Scientist: The target is the ribosomal processing cysteine protease Prp from Congzhengia, possibly just one domain of it: MTEICVYRKNKDIVKYSVSGHTGFGPAGEDIVCAAVSALCQAALNGLTDVVGIKAGFEVREGYLACIIPETISEPERRDADILLKTLVLSLKDLEEQYGDYITITELEV

The starting binder is a nanobody, numbered sequentially along its chain: EVQLVESGGGVVQPGGSLRLSCVASRILTRNSVMAWYRQTPGNQRDWLATILGNGFTGYADSVKGRFTVSRDNAKNTVYLQMNSLRPEDTALYYCRDWFSGYWGQGTLVTVSS

Computed backbone of the complex, before any changes:
């Protein structure tokens, strides 16, 4: 089971986390793990290498979180929102199709 | 599919040091998440350390301060520097591509007096 948390302050996504990502589950889980990995990596590349945001990270066993600094400029926030909203929409599509293997929780901070 | 080859294991006395290497068969991306694990016979593999493509690291409490994970992207290689080794560090050491879940074959570390 892959667990995704999306953290918002007002409307802005300020953090997302991925946990429970094993890579060796049932066949349906392998497909979901690959898809989640590709989507999260694309969003991360967009944030760090395309927009140029210096994102924060938390790393533990089976857990990765990406934290969007509050200090980013208004143009950077706009560009980050496009990437993050796209990520969340795509992950929700995966959850709808593969709900036994992925859970998304949205939290207000 | 990523194939991973660990090396650098051997026999060392307590208090000694070893540096393990893990070479990937294809180019590691800047977002590759690589990890080190170890396993003793009859037990599950224990997570030790993780390194992100951007250099961020995380460590298990049991090795924090003694082990250091690093990477050399030009060589597609991840390293584990192990210092102040103890007999309980005796194990097979594996690297893993965290997102794809592939493991290497392991390299044996024996710490004995």
């Amino acid at each position: 089971m892959t667990e995704i948390c999306v953290y918002r302050k007002n409307k802005d996504i300020v953090k997302y986390s991925v946990s429970g990502h094993t890579g060796f589950g049932p066949a349906g889980e392998d497909i979901v793990c690959a898809a989640v990995s590709a989507l999260c990596q694309a969003a991360l590349n967009g944030l760090t290498d395309v927009v140029g945001i210096k994102a924060g990270f938390e790393v533990r066993e089976g857990y990765l979180a990406c934290i969007i600094p509050e200090t980013i400029s208004e143009p950077e926030r706009r560009d980050a929102d496009i990437l993050l909203k796209t990520l969340v929409l795509s992950l929700k599509d995966l959850e709808e199709q593969y709900g036994d293997y992925i859970t998304i929780t949205e939290l207000e901070v | 599919e990523v194939q991973l080859v660990e090396s650098g294991g051997g026999v060392v006395q307590p208090g000694g040091s070893l540096r393990l290497s893990c070479v990937a068969s294809r180019i590691l991306t800047r977002n590759s998440v690589m990890a080190w694990y170890r396993q003793t016979p009859g037990n599950q593999r224990d997570w030790l350390a993780t390194i992100l493509g951007n250099g961020f690291t995380g460590y298990a409490d049991s090795v924090k301060g003694r082990f250091t994970v690093s990477r050399d992207n030009a060589k597609n290689t991840v390293y584990l520097q192990m210092n102040s080794l103890r007999p309980e560090d005796t194990a097979l050491y594996y690297c893993r591509d965290w997102f794809s879940g592939y493991w290497g074959q392991g390299t044996l570390v024996t710490v004995s007096s």

How does it sit?

Colleague: All structures and binding effects here come from computation, not measurement. The binder's CDR1 meets a target helix, with R30 salt-bridging D49 and both R30 and N31 hydrogen-bonding to N45. CDR2 covers the target's strand residues F57, V59 and L64, CDR3 lies around target H21 and S37, and framework W47 rests against target R60 and E61.

Scientist: The first trial is W98→F in CDR3, where the tryptophan touches target H21, G62, Y63 and L64. Is it predicted to help or hurt?

Colleague: It helps, and becomes the incumbent, our best design so far. F98 trades target H21 for V18 and keeps the rest, though the binder's R96 loses a hydrogen bond to target T22. The smaller ring probably fits this spot more easily.

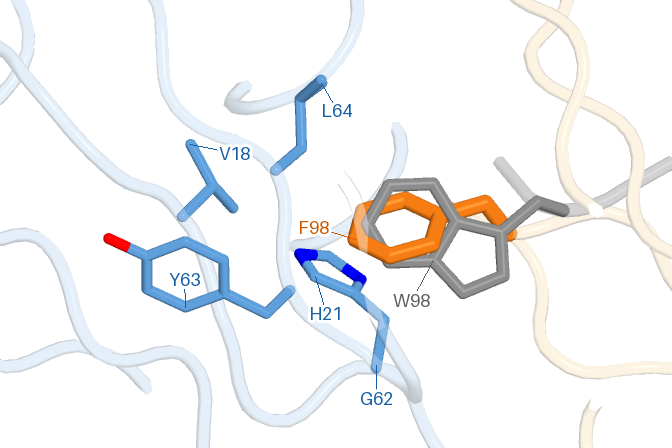
W98→F near target V18, H21, G62, Y63 and L64, with the old side chain gray, the new one orange and target residues blue. The close-ups each come from a single predicted structure, whose polar contacts are dashed; the text counts only contacts that most of the models share.

Scientist: Categorise the predicted effect of L52→Y in CDR2. The leucine lies against target F57 and L64.

Colleague: Strongly affinity-reducing, so L52 stays. The variant has no reliable placement on the target. Perhaps this version of the interface cannot accommodate the larger ring.

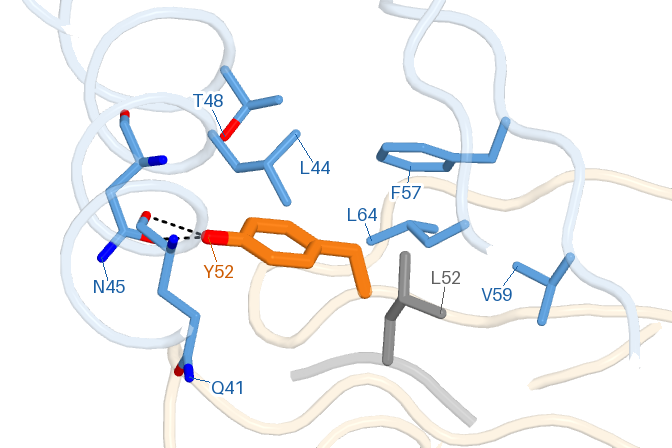
L52→Y with target L44, F57, V59 and L64.

Scientist: Take T50→K with F98→L. CDR2's T50 touches target V59, and F98 touches V18 and G62 through L64. Does the pair raise, lower or preserve predicted binding?

Colleague: It lowers it sharply and is dropped. No dependable binding mode emerges. A charge beside a valine could be costly, as could losing a flat ring, but the effects can't be separated.

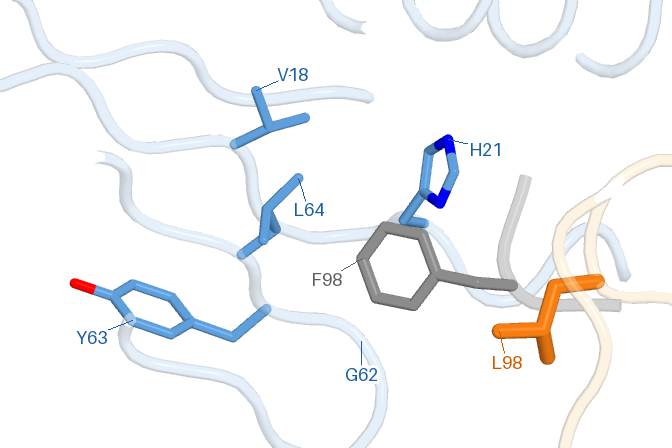
F98→L with target V18, H21, G62, Y63 and L64.

Scientist: Say we engineer F99→L into CDR3. F99 now packs against target H21, V36 and S37, with a backbone hydrogen bond to H21. Predicted gain, loss or no real change?

Colleague: A loss, so F99 stays. The binder shifts, L99 meets target A38 instead, and F98 comes away from target G62 through L64. Leucine may be too small to hold the loop in place.

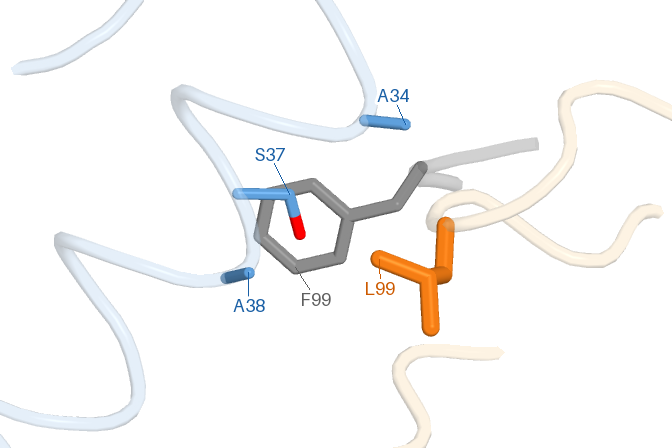
F99→L with target A34, S37 and A38.

Scientist: Is R96→H with F99→W predicted to improve on the incumbent? In this incumbent, CDR3's R96 hydrogen-bonds to the target's H21 backbone, and F99 sits on H21, V36 and S37.

Colleague: Yes, greatly, and both are carried forward. H96 only grazes target T22, while W99 packs against target S37, C40, Q41 and L64, with backbone hydrogen bonds to H21 and S37. The binder's N31 also gains a bond to the target's Q41 backbone. The broad indole plausibly fills the space between helix and strand, though this trial can't divide the credit.

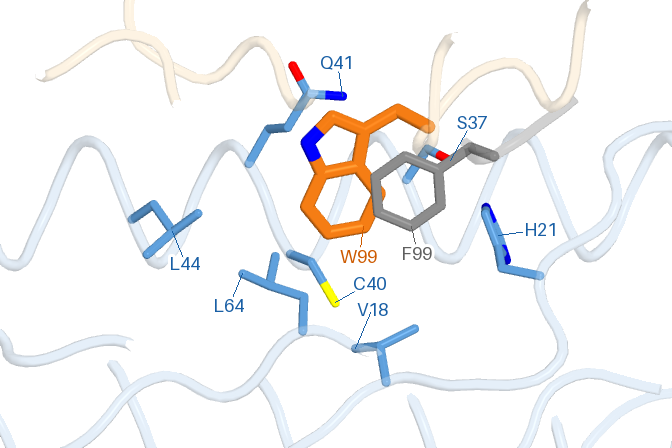
F99→W with target H21, S37, C40, Q41 and L64.

Scientist: Now L52→Y on this incumbent, where the leucine still touches target F57 and L64. Should it help or hurt binding?

Colleague: It is predicted to help this time, and is kept. Y52 holds both contacts and reaches target L44, while the binder's T50 gains a hydrogen bond to the target's R60 backbone. A ring suits that nonpolar patch. Since the same substitution fares badly with R96 and F99, its value seems to depend on how CDR3 seats the binder.

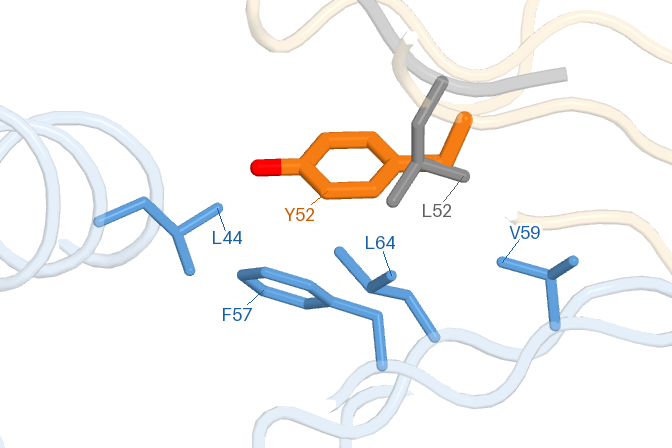
L52→Y with target L44, F57, V59 and L64.

Scientist: How would you categorise Y52→L with F98→W? Y52 covers target L44, F57 and L64, and F98 now touches V18, H21 and G62.

Colleague: Strongly affinity-reducing in the prediction, so neither is kept. L52 exchanges target L44 for V59, and the binder's T50 loses its hydrogen bond. W98 touches the same residues as F98, so its extra bulk appears to buy nothing. Both undo earlier gains, though the contacts hardly explain so large a drop.

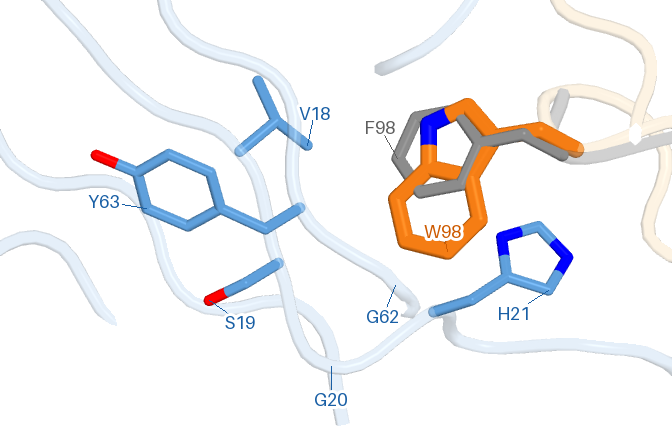
F98→W with target V18, H21, G62 and Y63.

Scientist: Indicate whether Y52→G with G101→V raises, lowers or preserves predicted binding. Y52 has that same patch, and CDR3's G101 just brushes target T22, G23 and F24.

Colleague: It lowers it a great deal, and the incumbent stands. V101 settles against target H21, T22 and G23, but G52 makes no lasting contact and T50's hydrogen bond goes again. Stripping the ring from the nonpolar patch is a likely cost, although the valine could contribute.

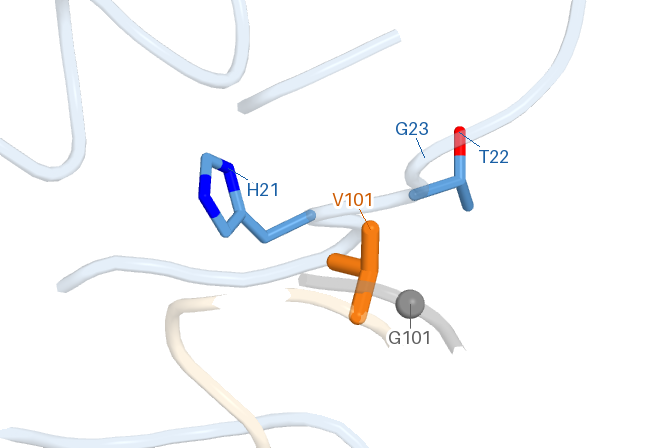
G101→V with target H21, T22 and G23.

Scientist: Suppose we make W99→F alone. The tryptophan touches target V18, S37, C40, Q41 and L64, with backbone bonds to H21 and S37. Is the prediction a gain, a loss or neither?

Colleague: A large loss, so W99 stays. The binder no longer finds a convincing position. With H96 unchanged, this isolates the tryptophan's importance: being aromatic is apparently not enough, and the site seems to need the larger ring system.

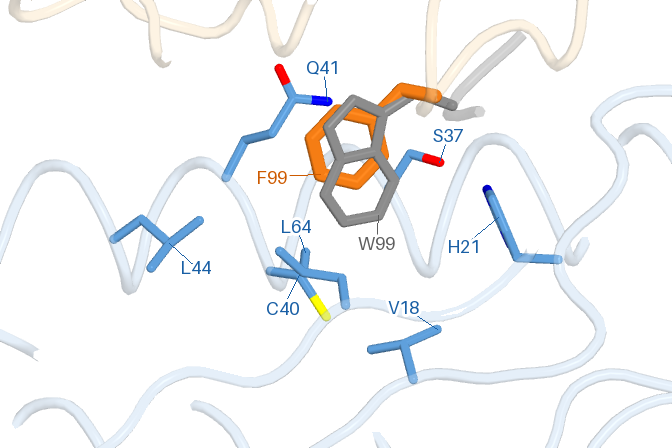
W99→F with target V18, S37, C40, Q41 and L64.

Scientist: Is F98→N expected to improve on the incumbent? The phenylalanine lies against target V18, H21 and G62.

Colleague: No, it is a big predicted step backward and is set aside. N98 only skims target S37, and the binder moves, costing R30 its hydrogen bond to target N45. A small polar amide probably can't replace the ring's packing, and the disturbance reaches as far as CDR1.

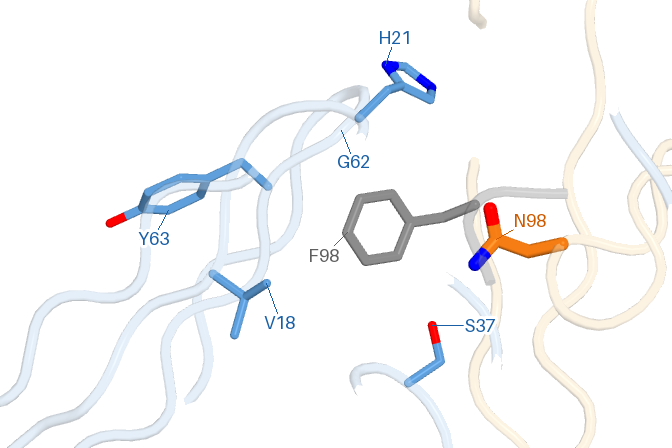
F98→N with target V18, H21, S37 and G62.

Scientist: What about G58→I in CDR2, where the glycine has only a glancing contact with target V59? Help or hurt?

Colleague: It is predicted to hurt badly, so G58 stays. No trustworthy complex results. A residue with little contact isn't necessarily free to change: there may be no room for a branched side chain, or the backbone may need glycine's flexibility.

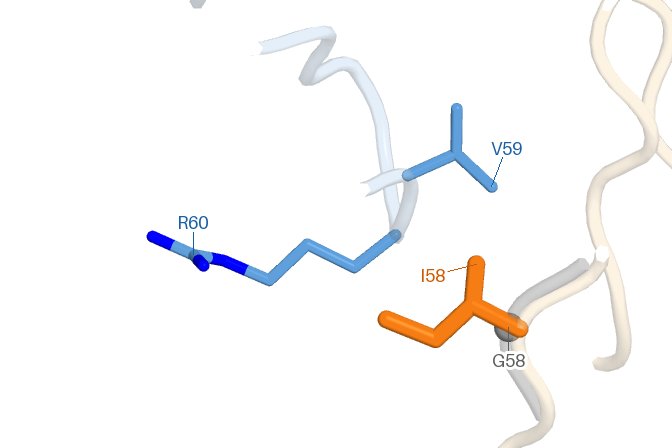
G58→I with target V59 and R60.

Scientist: Categorise the predicted effect of Y52→Q with F56→I. Y52 touches target L44, F57 and L64, and the binder's F56, also in CDR2, touches target F57.

Colleague: Strongly affinity-reducing, and both are discarded. I56 still meets target F57. Q52 touches target F57 and V59 but leaves L44 and L64, and T50's hydrogen bond disappears. A polar amide seems a poor cover for that greasy patch, though neither substitution is isolated.

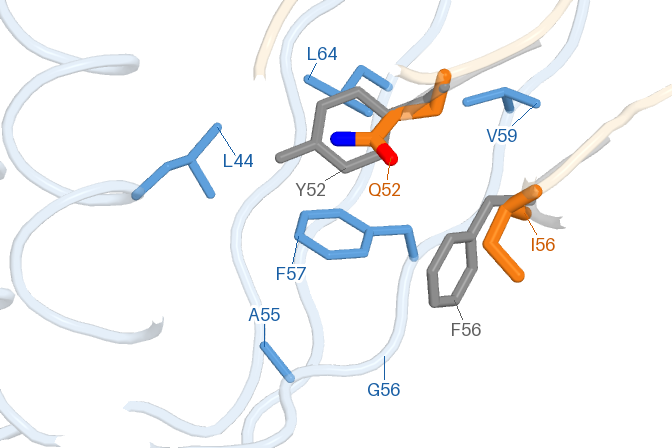
Y52→Q and F56→I with target L44, F57, V59 and L64.

Scientist: Does F98→Q, replacing the ring on target V18, H21 and G62, raise, lower or preserve modelled binding?

Colleague: It lowers it steeply, so F98 remains. Q98 scarcely reaches target H21, the binder slides, and R30 again loses its bond to target N45. The longer amide behaves much like asparagine, suggesting that the missing ingredient is a flat nonpolar surface.

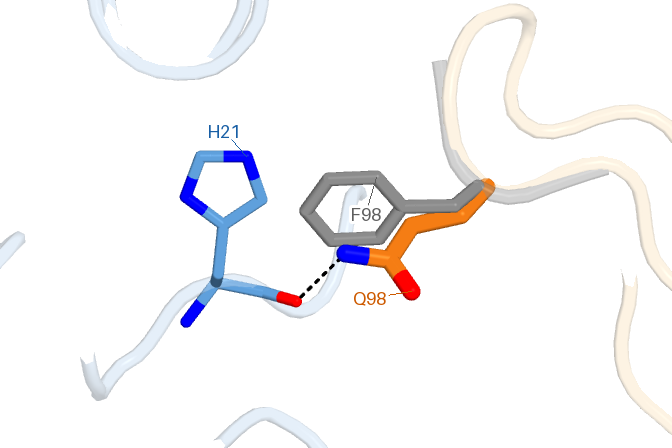
F98→Q with target H21.

Scientist: Say we combine F98→I and W99→L. F98 touches target V18, H21 and G62, while W99 spans from the helix at S37 to L64. Predicted gain, loss or no real change?

Colleague: A heavy loss, and the incumbent holds. The variant can't be placed with confidence. Both residues remain hydrophobic, so ring size and shape probably matter too, though their separate costs are unknown.

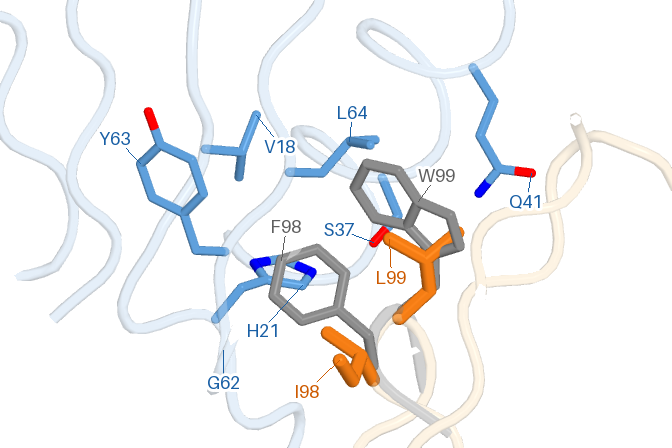
F98→I and W99→L with target V18, H21, S37, Q41 and L64.

Scientist: Is N31→H with W99→T a predicted improvement? CDR1's N31 packs on target Q41 and L44 and hydrogen-bonds to N45 and the Q41 backbone. W99 sits as before.

Colleague: No, a long step backward, and neither is retained. Again there is no credible binding mode. Threonine is far smaller than the phenylalanine that already falls short at 99, so it could account for the drop, leaving the effect of H31 unknown.

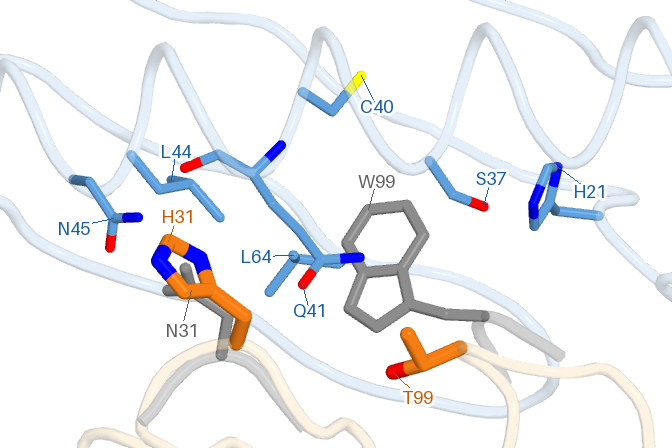
N31→H and W99→T with target S37, C40, Q41, L44 and N45.

Scientist: Take F56→S with Y102→L. The binder's F56 rests on target F57, and CDR3's Y102 has no consistent contact. Is the pair predicted to help or hurt?

Colleague: It helps, and becomes the incumbent. S56 only brushes target F57 and V59, L102 finds target A27, and the binder's V33 picks up target L64. The ring at 56 looks dispensable here, and leucine may suit the small nonpolar alanine, but neither substitution can take the credit alone.

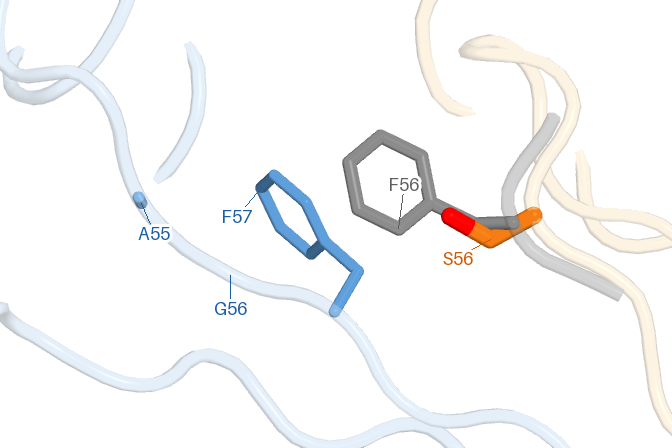
F56→S with target A55, G56 and F57.

Scientist: How would you categorise swapping the rings, F98→W with W99→F? F98 now touches target V18, S19 and G62. W99 touches S37, C40, Q41 and L64, with a backbone bond to S37.

Colleague: Strongly affinity-reducing, by prediction, so the swap is dropped. The binder shifts, leaving W98 on target G62 and F99 on target A34 and S37, away from C40, Q41 and L64. The composition is unchanged, so it seems to matter which site gets the larger ring.

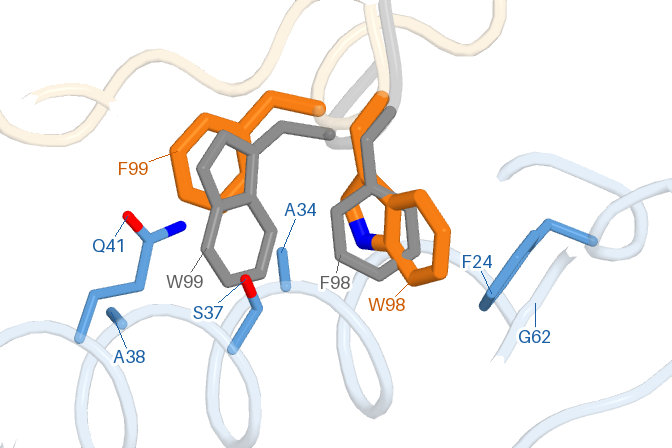
F98→W and W99→F with target A34, S37, Q41 and G62.

Scientist: Does Y52→L alone raise, lower or preserve predicted binding? In this incumbent the tyrosine touches target F57 and L64.

Colleague: It lowers it, so Y52 stays. L52 touches the same residues, although the binder's V33 loses target L64. The contacts explain little here; the ring may simply fill the space better.

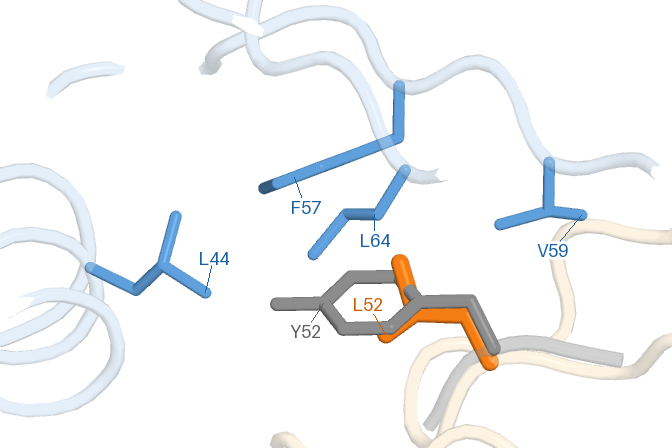
Y52→L with target L44, F57, V59 and L64.

Scientist: Which design comes out best overall?

Colleague: The one carrying L52→Y, F56→S, R96→H, W98→F, F99→W and Y102→L. It has a confidently modelled interface and is predicted to bind far better than the start.

Its sequence is: EVQLVESGGGVVQPGGSLRLSCVASRILTRNSVMAWYRQTPGNQRDWLATIYGNGSTGYADSVKGRFTVSRDNAKNTVYLQMNSLRPEDTALYYCHDFWSGLWGQGTLVTVSS

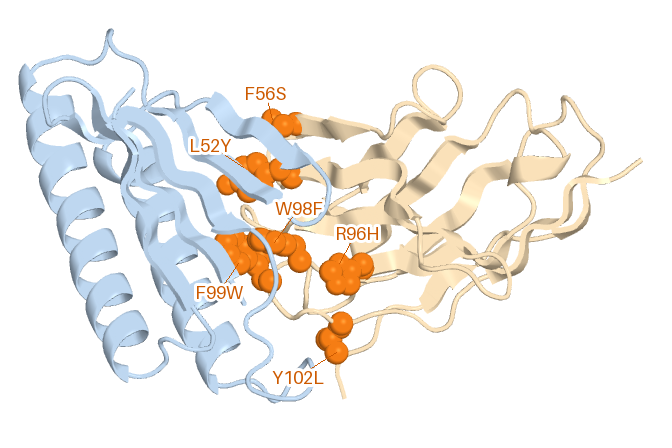
The whole final complex, with the target pale blue, the binder pale orange and side chains that differ from the start as orange spheres.

Scientist: So what does this target want from a binder?

Colleague: The predictions favor a particular pair of rings in CDR3: tryptophan at 99, bridging the target's S37, C40 and Q41 to L64, and phenylalanine at 98, against target V18, S19 and G62. With H96 and W99 in place, they favor tyrosine at 52 over target F57 and L64.

Around that core, the binder keeps polar contacts from R30 to target D49, N31 to N45, and T50 to the R60 backbone, while framework Y37 and W47 lean on target E61. These are retained features, never tested singly, and S56 and L102 are supported only as a pair.

The predictions argue against shrinking 99, putting an amide at 98, swapping those two rings, or replacing G58 with bulky isoleucine. They also caution against judging a substitution in only one background, since tyrosine at 52 pays off only after CDR3 changes.